The target is the aerobic respiration control sensor protein ArcB from Legionella.

Target sequence: MKRYQLLLVDDSKPAQEAFKAILEDFHCDVIVAESGEEALEECNLMHFDLIVMDLSLPRHNGFEVTELIKTTSLLNKKTPVVALSVHSEAQFARQIQKANISGFISKPFTRREATELMNRLEQGF

Starting minibinder: MYLEEAMVVAAHIEELKGEVAELEAELEPGDEEMEEEIAELKSLIEFAEELLARLLERYREAVRRQQ

The predicted pose of the binder on its target:
Amino acid sequence: MKRYQLLLVDDSKPAQEAFKAILEDFHCDVIVAESGEEALEECNLMHFDLIVMDLSLPRHNGFEVTELIKTTSLLNKKTPVVALSVHSEAQFARQIQKANISGFISKPFTRREATELMNRLEQGF
Amino acid sequence: MYLEEAMVVAAHIEELKGEVAELEAELEPGDEEMEEEIAELKSLIEFAEELLARLLERYREAVRRQQ
């Protein structure tokens, strides 16, 4: 049975731990990057089935990170990216389309969101 | 892997710089939409240059470990 490889990009330790704890019951491995720079490095090292991108990162926003992944990553240019934010999707509608983001999750990340996310991942984005 | 991706990033940087130069040549005073687009491209160029520097550093480290 396939285990999905997920990259979570979020600089908040409590958010990282909550995300991993919720996903513990699903067939996935969660790799964490705490910055856009780390996310780009992880994307150079391995392929991910899904990237969950906090839009509020230090130094560079998640849209910039997403654009560089999609234009420059040999392993992850086609990997779906789902945005994660405390703000509404409507506030970012233009940026989401410009960066070709595949989905949006409002914080807090709960088991309901995890179930929907994993169902979409299994069906294909 | 590091060097191949660095080449892709370097090419993308040159493409973005060309786009900035083209927009700057067409920029008219008070065109805030174009000024914002130029600023966004410059921010992305700066980030891509940071990425390139890291990839080249990783490549040099990998070469040294084979010696």

No experiment backs these structures or binding outcomes; all are computed predictions.

## Step 1

What follows from the binder replacements M1L, at the N-terminus, and E50D, in helix 2?

Prediction: The modelled interface deteriorates, so the starting design remains the reference. M1 only grazes target N44, L74 and L75, while E50 hydrogen-bonds to target H60. The shorter aspartate may not reach that histidine, but the variant cannot be placed reliably enough to tell.

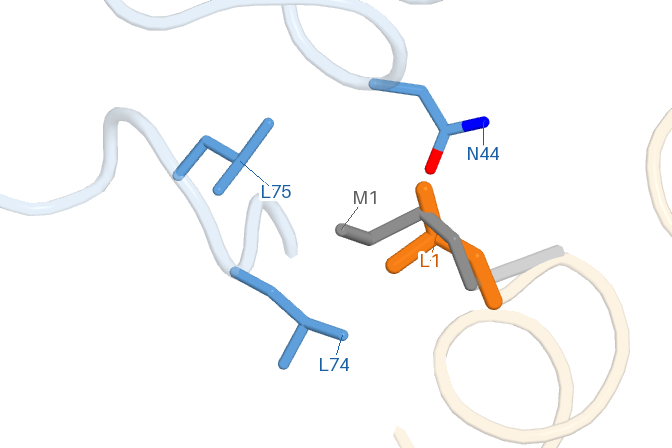
M1L beside target N44, L74 and L75, with the old side chain gray, the new one orange and target residues blue. Each close-up shows one of several predicted models, with close polar atoms joined by dashes; a bond that most other predictions lack is treated as absent in the text.

## Step 2

How does the binder fare with E4N in helix 1 and E33P in helix 2?

Prediction: Its modelled interface deteriorates, and the reference stands. E4 rests against target L74, whereas E33 has no lasting target contact. Asparagine shortens the reach and proline can disturb a helix, though the uncertain new pose confirms neither explanation.

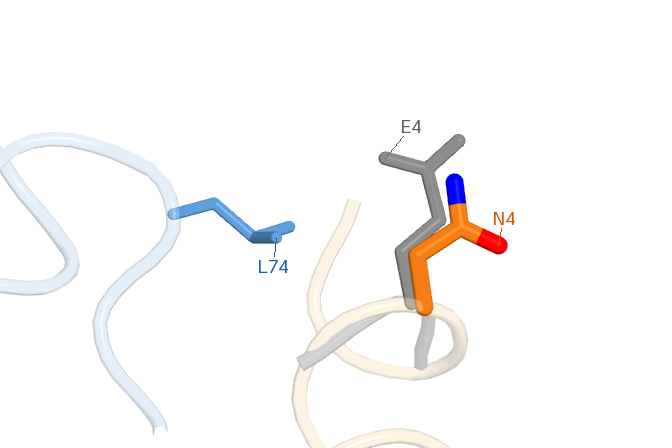
E4N shown with target L74.

## Step 3

What happens with E4W and A48Y, an aromatic replacement in each helix?

Prediction: The modelled interface deteriorates sharply, and both are discarded. In the reference, E4 meets target L74 and the small A48 sits against target L68. No dependable pose emerges, perhaps because a large ring crowds one of these sites.

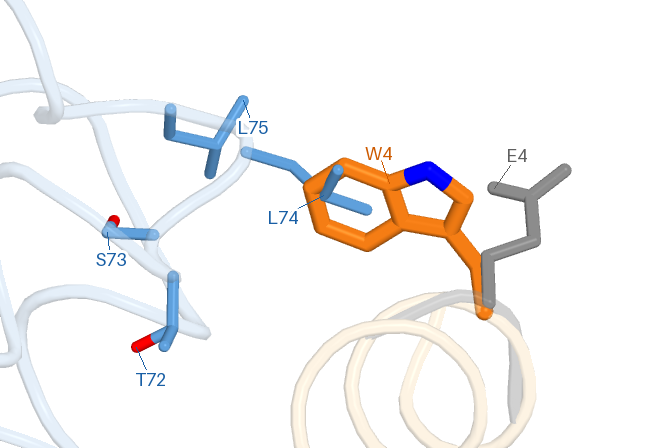
E4W near target T72, S73, L74 and L75, with the variant overlaid on the earlier pose.

## Step 4

What is the effect of M7Q in helix 1 with E36R in helix 2?

Prediction: The modelled interface improves, and this variant becomes the reference. Neither position touches the target consistently before or after, so contacts do not explain the gain. A more polar surface or altered charge balance might contribute.

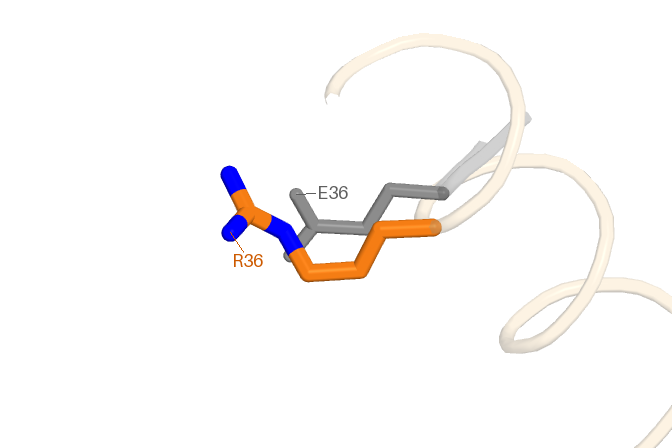
E36R, with no target residue near enough to draw.

## Step 5

How does helix 2 respond to F47L and R54H?

Prediction: The modelled interface deteriorates, leaving the reference in place. The F47 ring lies among target G36, L40, H60, E64, V65 and L68; leucine keeps these neighbours except G36. Histidine gives up R54's contact with target E37 and its salt bridge to target E41. Poorer filling and lost charge pairing could both matter.

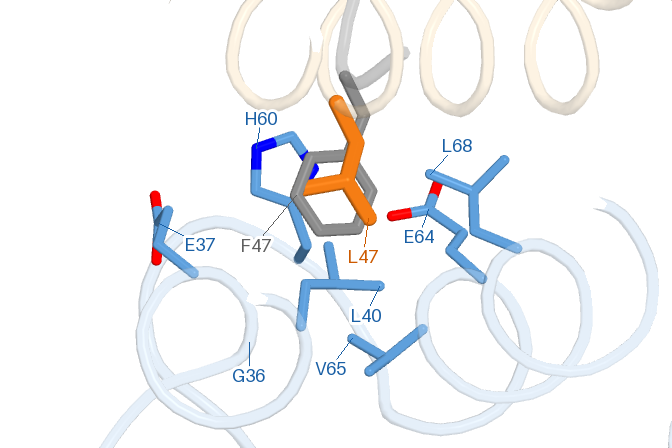
F47L among target G36, E37, L40, H60, E64, V65 and L68.

## Step 6

What do E4K and H12N do in helix 1?

Prediction: They are dropped, as the modelled interface deteriorates severely. Lysine reverses the charge beside target L74, and asparagine removes a ring that lies against target T71 and T72 and hydrogen-bonds to T71. The variant's placement is too doubtful to show what survives.

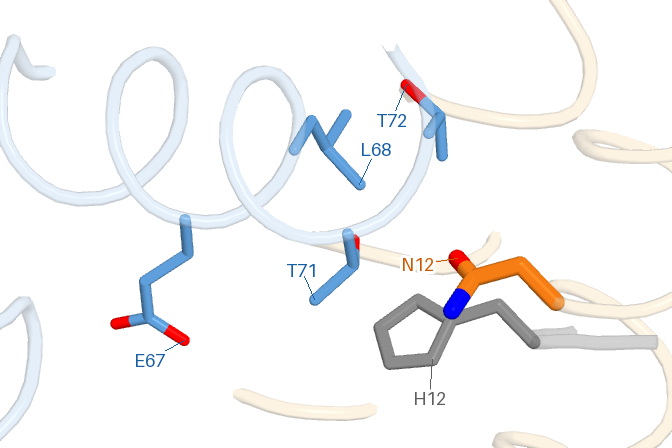
H12N with target E67, L68, T71 and T72.

## Step 7

Where do E5M and V8T, also in helix 1, take the design?

Prediction: The modelled interface deteriorates, and the reference holds. M5 keeps E5's contact with target N44 but trades L74 for E41, while T8 still meets target T72. Binder R54 gains a salt bridge to target E37, but binder Y2, E4 and F47 lose target N44, L74 and L40 respectively, suggesting a less favorable seating.

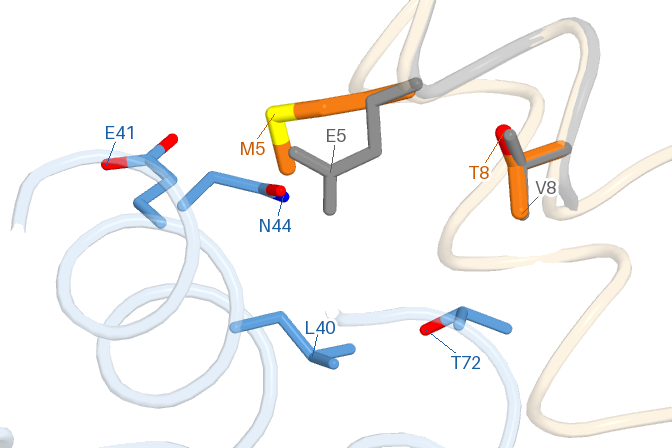
E5M and V8T near target L40, E41, N44 and T72, with the old binder overlaid on the new pose.

## Step 8

What comes of Y2R in helix 1 and E40D in helix 2?

Prediction: A large deterioration of the modelled interface rules the pair out. Y2 leans on target N44, whereas binder E40 only brushes target E64. Exchanging the aromatic ring for a flexible, charged chain may be the costlier change, but no trustworthy pose is available to check.

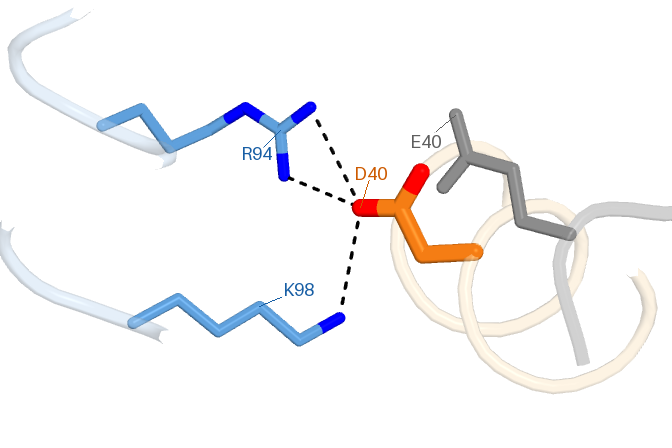
E40D with target R94 and K98.

## Step 9

How do two histidines in helix 2, L51H and Y59H, affect the design?

Prediction: The modelled interface improves greatly, giving a new reference. H51 touches target L40 as leucine did, and binder position 59 still has no regular target partner. Elsewhere, binder E5 gains a hydrogen bond to target N44. A partly polar ring may suit the surroundings of L40, but the contacts hardly explain so large a gain, and neither histidine can be credited alone.

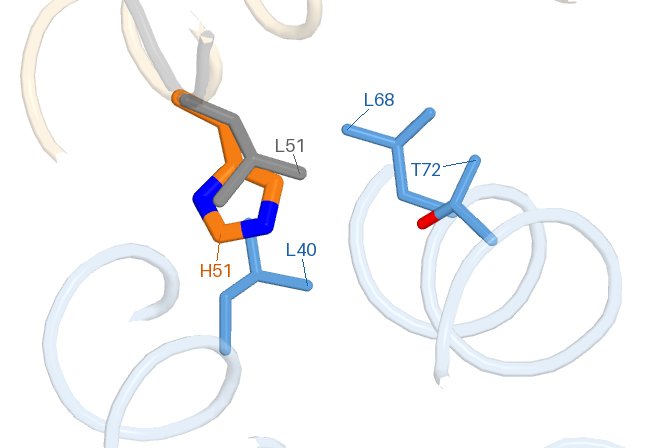
L51H beside target L40, L68 and T72.

## Step 10

What results from S43H and L52E in helix 2?

Prediction: Here the modelled interface improves, and both replacements join the reference. H43 preserves serine's hydrogen bond to target E64 while laying its ring against target H60 and E64, plausibly adding surface without sacrificing polar pairing. Binder R54 also settles against target E37 and E41. Position 52 has no persistent target contact either way.

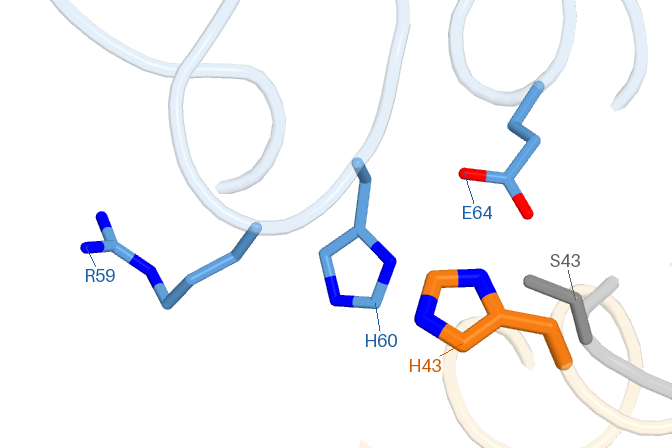
S43H with target R59, H60 and E64.

## Step 11

What happens when F47I and A48I place isoleucines side by side in helix 2?

Prediction: The modelled interface deteriorates steeply, so the reference is retained. Isoleucine lacks the broad ring that F47 sets between target L40, H60 and L68, and it is bulkier than A48 against L68. With the new pose unresolved, underfilling and crowding remain conjectures.

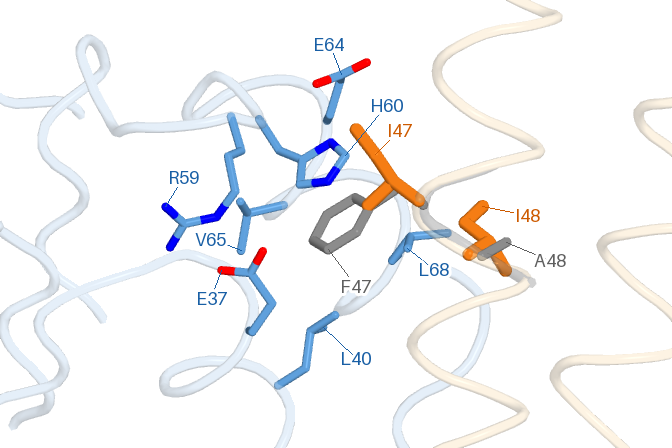
F47I and A48I near target L40, H60, E64, V65 and L68, with the variant overlaid on the earlier pose.

## Step 12

How does the design take V8I in helix 1 and F47W in helix 2?

Prediction: Its modelled interface deteriorates markedly, and neither is kept. I8 adds target L74 to valine's contact with T72, and W47 has the same neighbours as phenylalanine. However, binder A48 loses target L68, and binder E50 loses its hydrogen bond to target H60. The larger ring may be wedging helix 2 away.

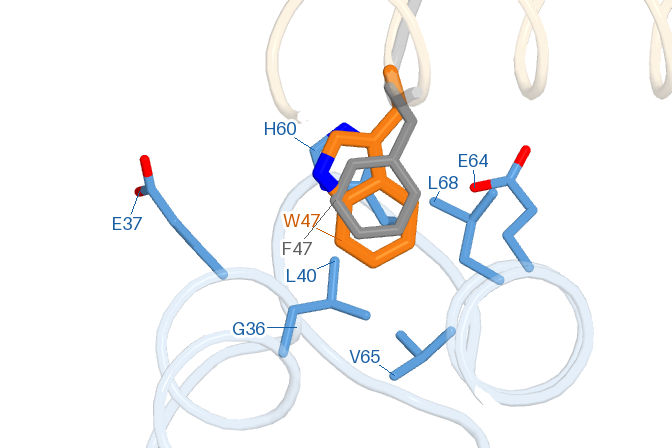
F47W among target G36, L40, H60, E64, V65 and L68.

## Step 13

What do L44I and E50L bring to helix 2?

Prediction: The modelled interface deteriorates, and the reference stays. I44 keeps target E64 and E67 but misses L68, perhaps because it branches closer to the backbone than leucine. L50 avoids the like-charge encounter with target E37 but cannot hydrogen-bond to target H60. Binder F47 newly touches target E37, apparently without compensating.

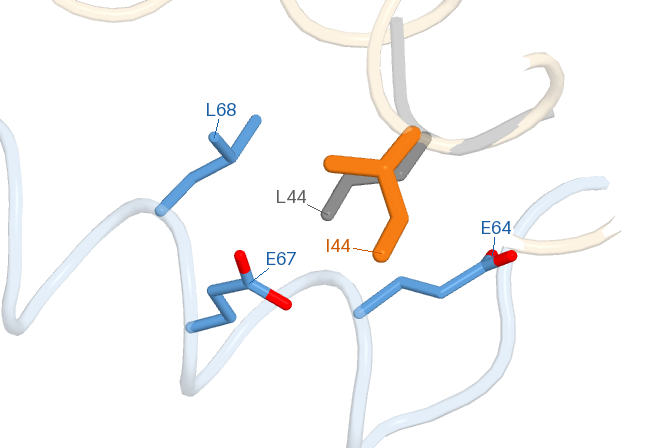
L44I beside target E64, E67 and L68.

## Step 14

What is the outcome of F47N with A48I in helix 2?

Prediction: Both are set aside after the modelled interface deteriorates heavily. Asparagine is small and polar for the site that F47 fills beside target L40, V65 and L68, and isoleucine may crowd L68. The pose is unreliable, and because step 11 also includes A48I, blame cannot be pinned on position 47.

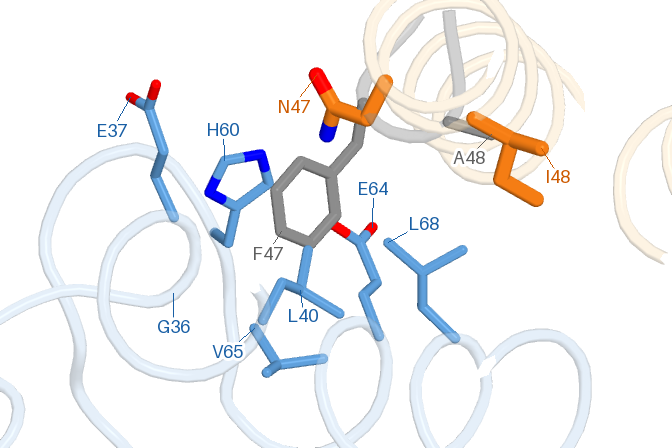
F47N and A48I with target G36, L40, H60, V65 and L68.

## Step 15

How do H12Y in helix 1 and E57R in helix 2 compare with the reference?

Prediction: The modelled interface is essentially unchanged, so the reference continues. Y12 still covers target T71 and T72, extends to E67 and L68, and moves its hydrogen bond from T71 to E67. Binder L44 loses target E67, possibly offsetting the gain. Position 57 forms no stable target contact with either residue.

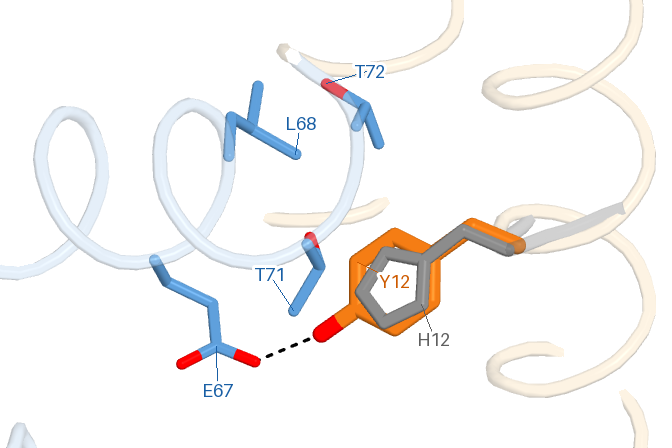
H12Y with target E67, L68, T71 and T72.

## Step 16

What follows from M1H at the N-terminus and H43N in helix 2?

Prediction: The modelled interface deteriorates, and the pair is not adopted. Position 1 skims target N44 and L74 as before. N43 only grazes target E64, losing the hydrogen bond and the ring's contact with target H60, which makes it the likelier cause.

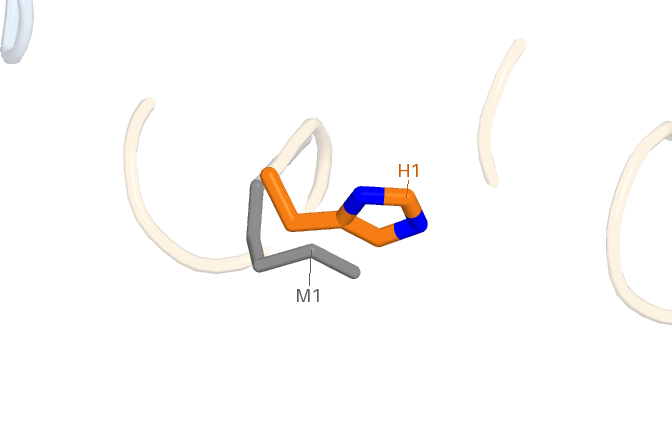
M1H, with no target residue within drawing range.

## Step 17

What do E5N in helix 1 and F47Y in helix 2 produce?

Prediction: The modelled interface deteriorates substantially, leaving the reference as it is. N5 still touches target N44 and L74, but loses T72 and glutamate's hydrogen bonds to N44 and the L74 backbone. Y47 loses target G36, and binder A48 parts from target L68. Shorter reach at position 5 and an awkward hydroxyl at 47 may both contribute.

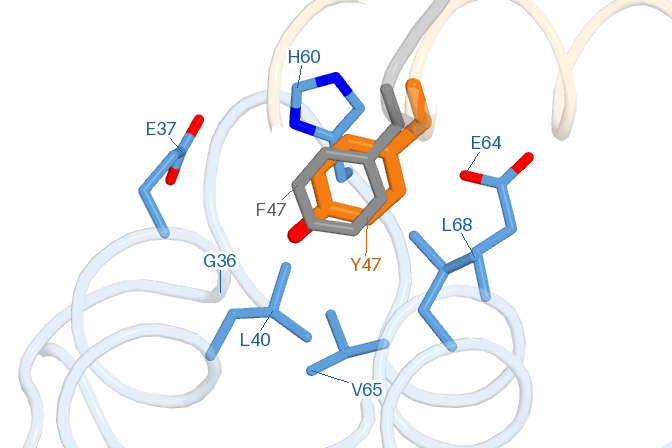
F47Y among target G36, L40, H60, E64, V65 and L68.

## Step 18

How does the binder fare with E4F in helix 1 and H51V in helix 2?

Prediction: A major deterioration of the modelled interface excludes both. F4, like glutamate, only brushes target L74. V51 keeps target L40 and adds E37 and L68, while binder F47 gains target E37. Yet binder Y2 loses target N44, and binder E5 loses both its hydrogen bond there and its contact with target T72. Closer contact along helix 2 may come at the expense of helix 1.

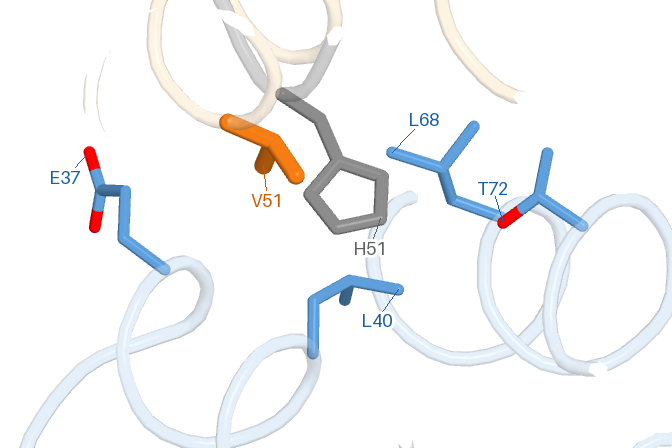
H51V with target E37, L40, L68 and T72.

## Step 19

What is the effect of V8L in helix 1 with E50D in helix 2?

Prediction: The modelled interface holds about level, and the reference is kept. L8 reaches target L74 as well as T72, while D50 loses the hydrogen bond to target H60 and the like-charge approach to E37. Binder E5 trades target T72 for S73; binder H12 leaves T72 and shifts its hydrogen bond from target T71 to E67. Gains and losses appear to cancel.

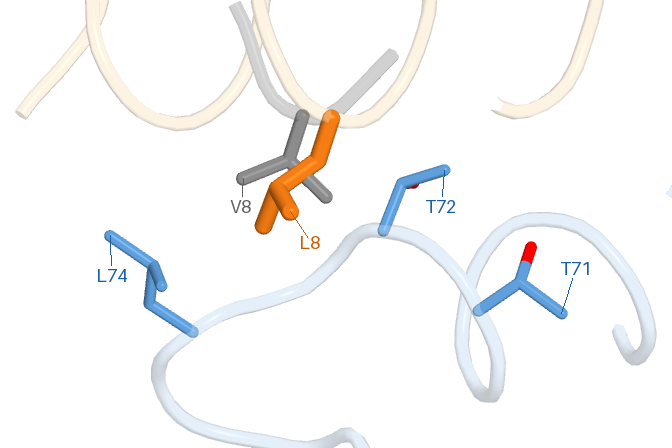
V8L beside target T71, T72 and L74.

## What the predictions favor

The best design comes from step 10 and carries M7Q, E36R, S43H, L51H, L52E and Y59H. Its modelled interface is confidently placed and greatly improved over the start.

Final minibinder: MYLEEAQVVAAHIEELKGEVAELEAELEPGDEEMEREIAELKHLIEFAEEHEARLLERHREAVRRQQ

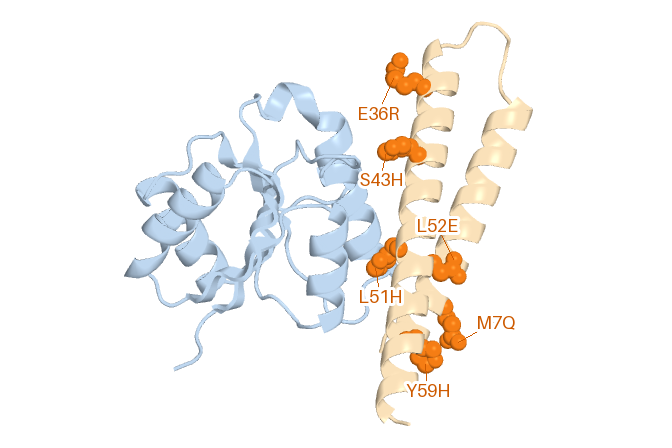
The final complex, with the target pale blue, the binder pale orange and side chains that differ from the start as orange spheres.

On helix 2, the predictions favor phenylalanine at 47 in the site around target L40, H60, V65 and L68, with leucine at 44 and a small alanine at 48 against target L68. Histidines are favored at 43, hydrogen-bonding to target E64, and at 51, beside target L40. Arginines at 54 and 58 complement the acidic target E37 and E41. E50's hydrogen bond to target H60 appears dispensable in some combinations.

On helix 1, they favor Y2 against target N44, a glutamate at 5 long enough to hydrogen-bond to target N44 and the L74 backbone, and nonpolar residues at 8 and 9 against target T72. Position 12 suits a hydrogen-bonding ring, histidine or tyrosine, near target T71.

The changes to avoid appear to be replacing F47, enlarging A48, shortening positions 5, 12 or 43 to asparagine, and adding contacts that unseat the other helix. Because every replacement is tested with a partner, these preferences remain inferences.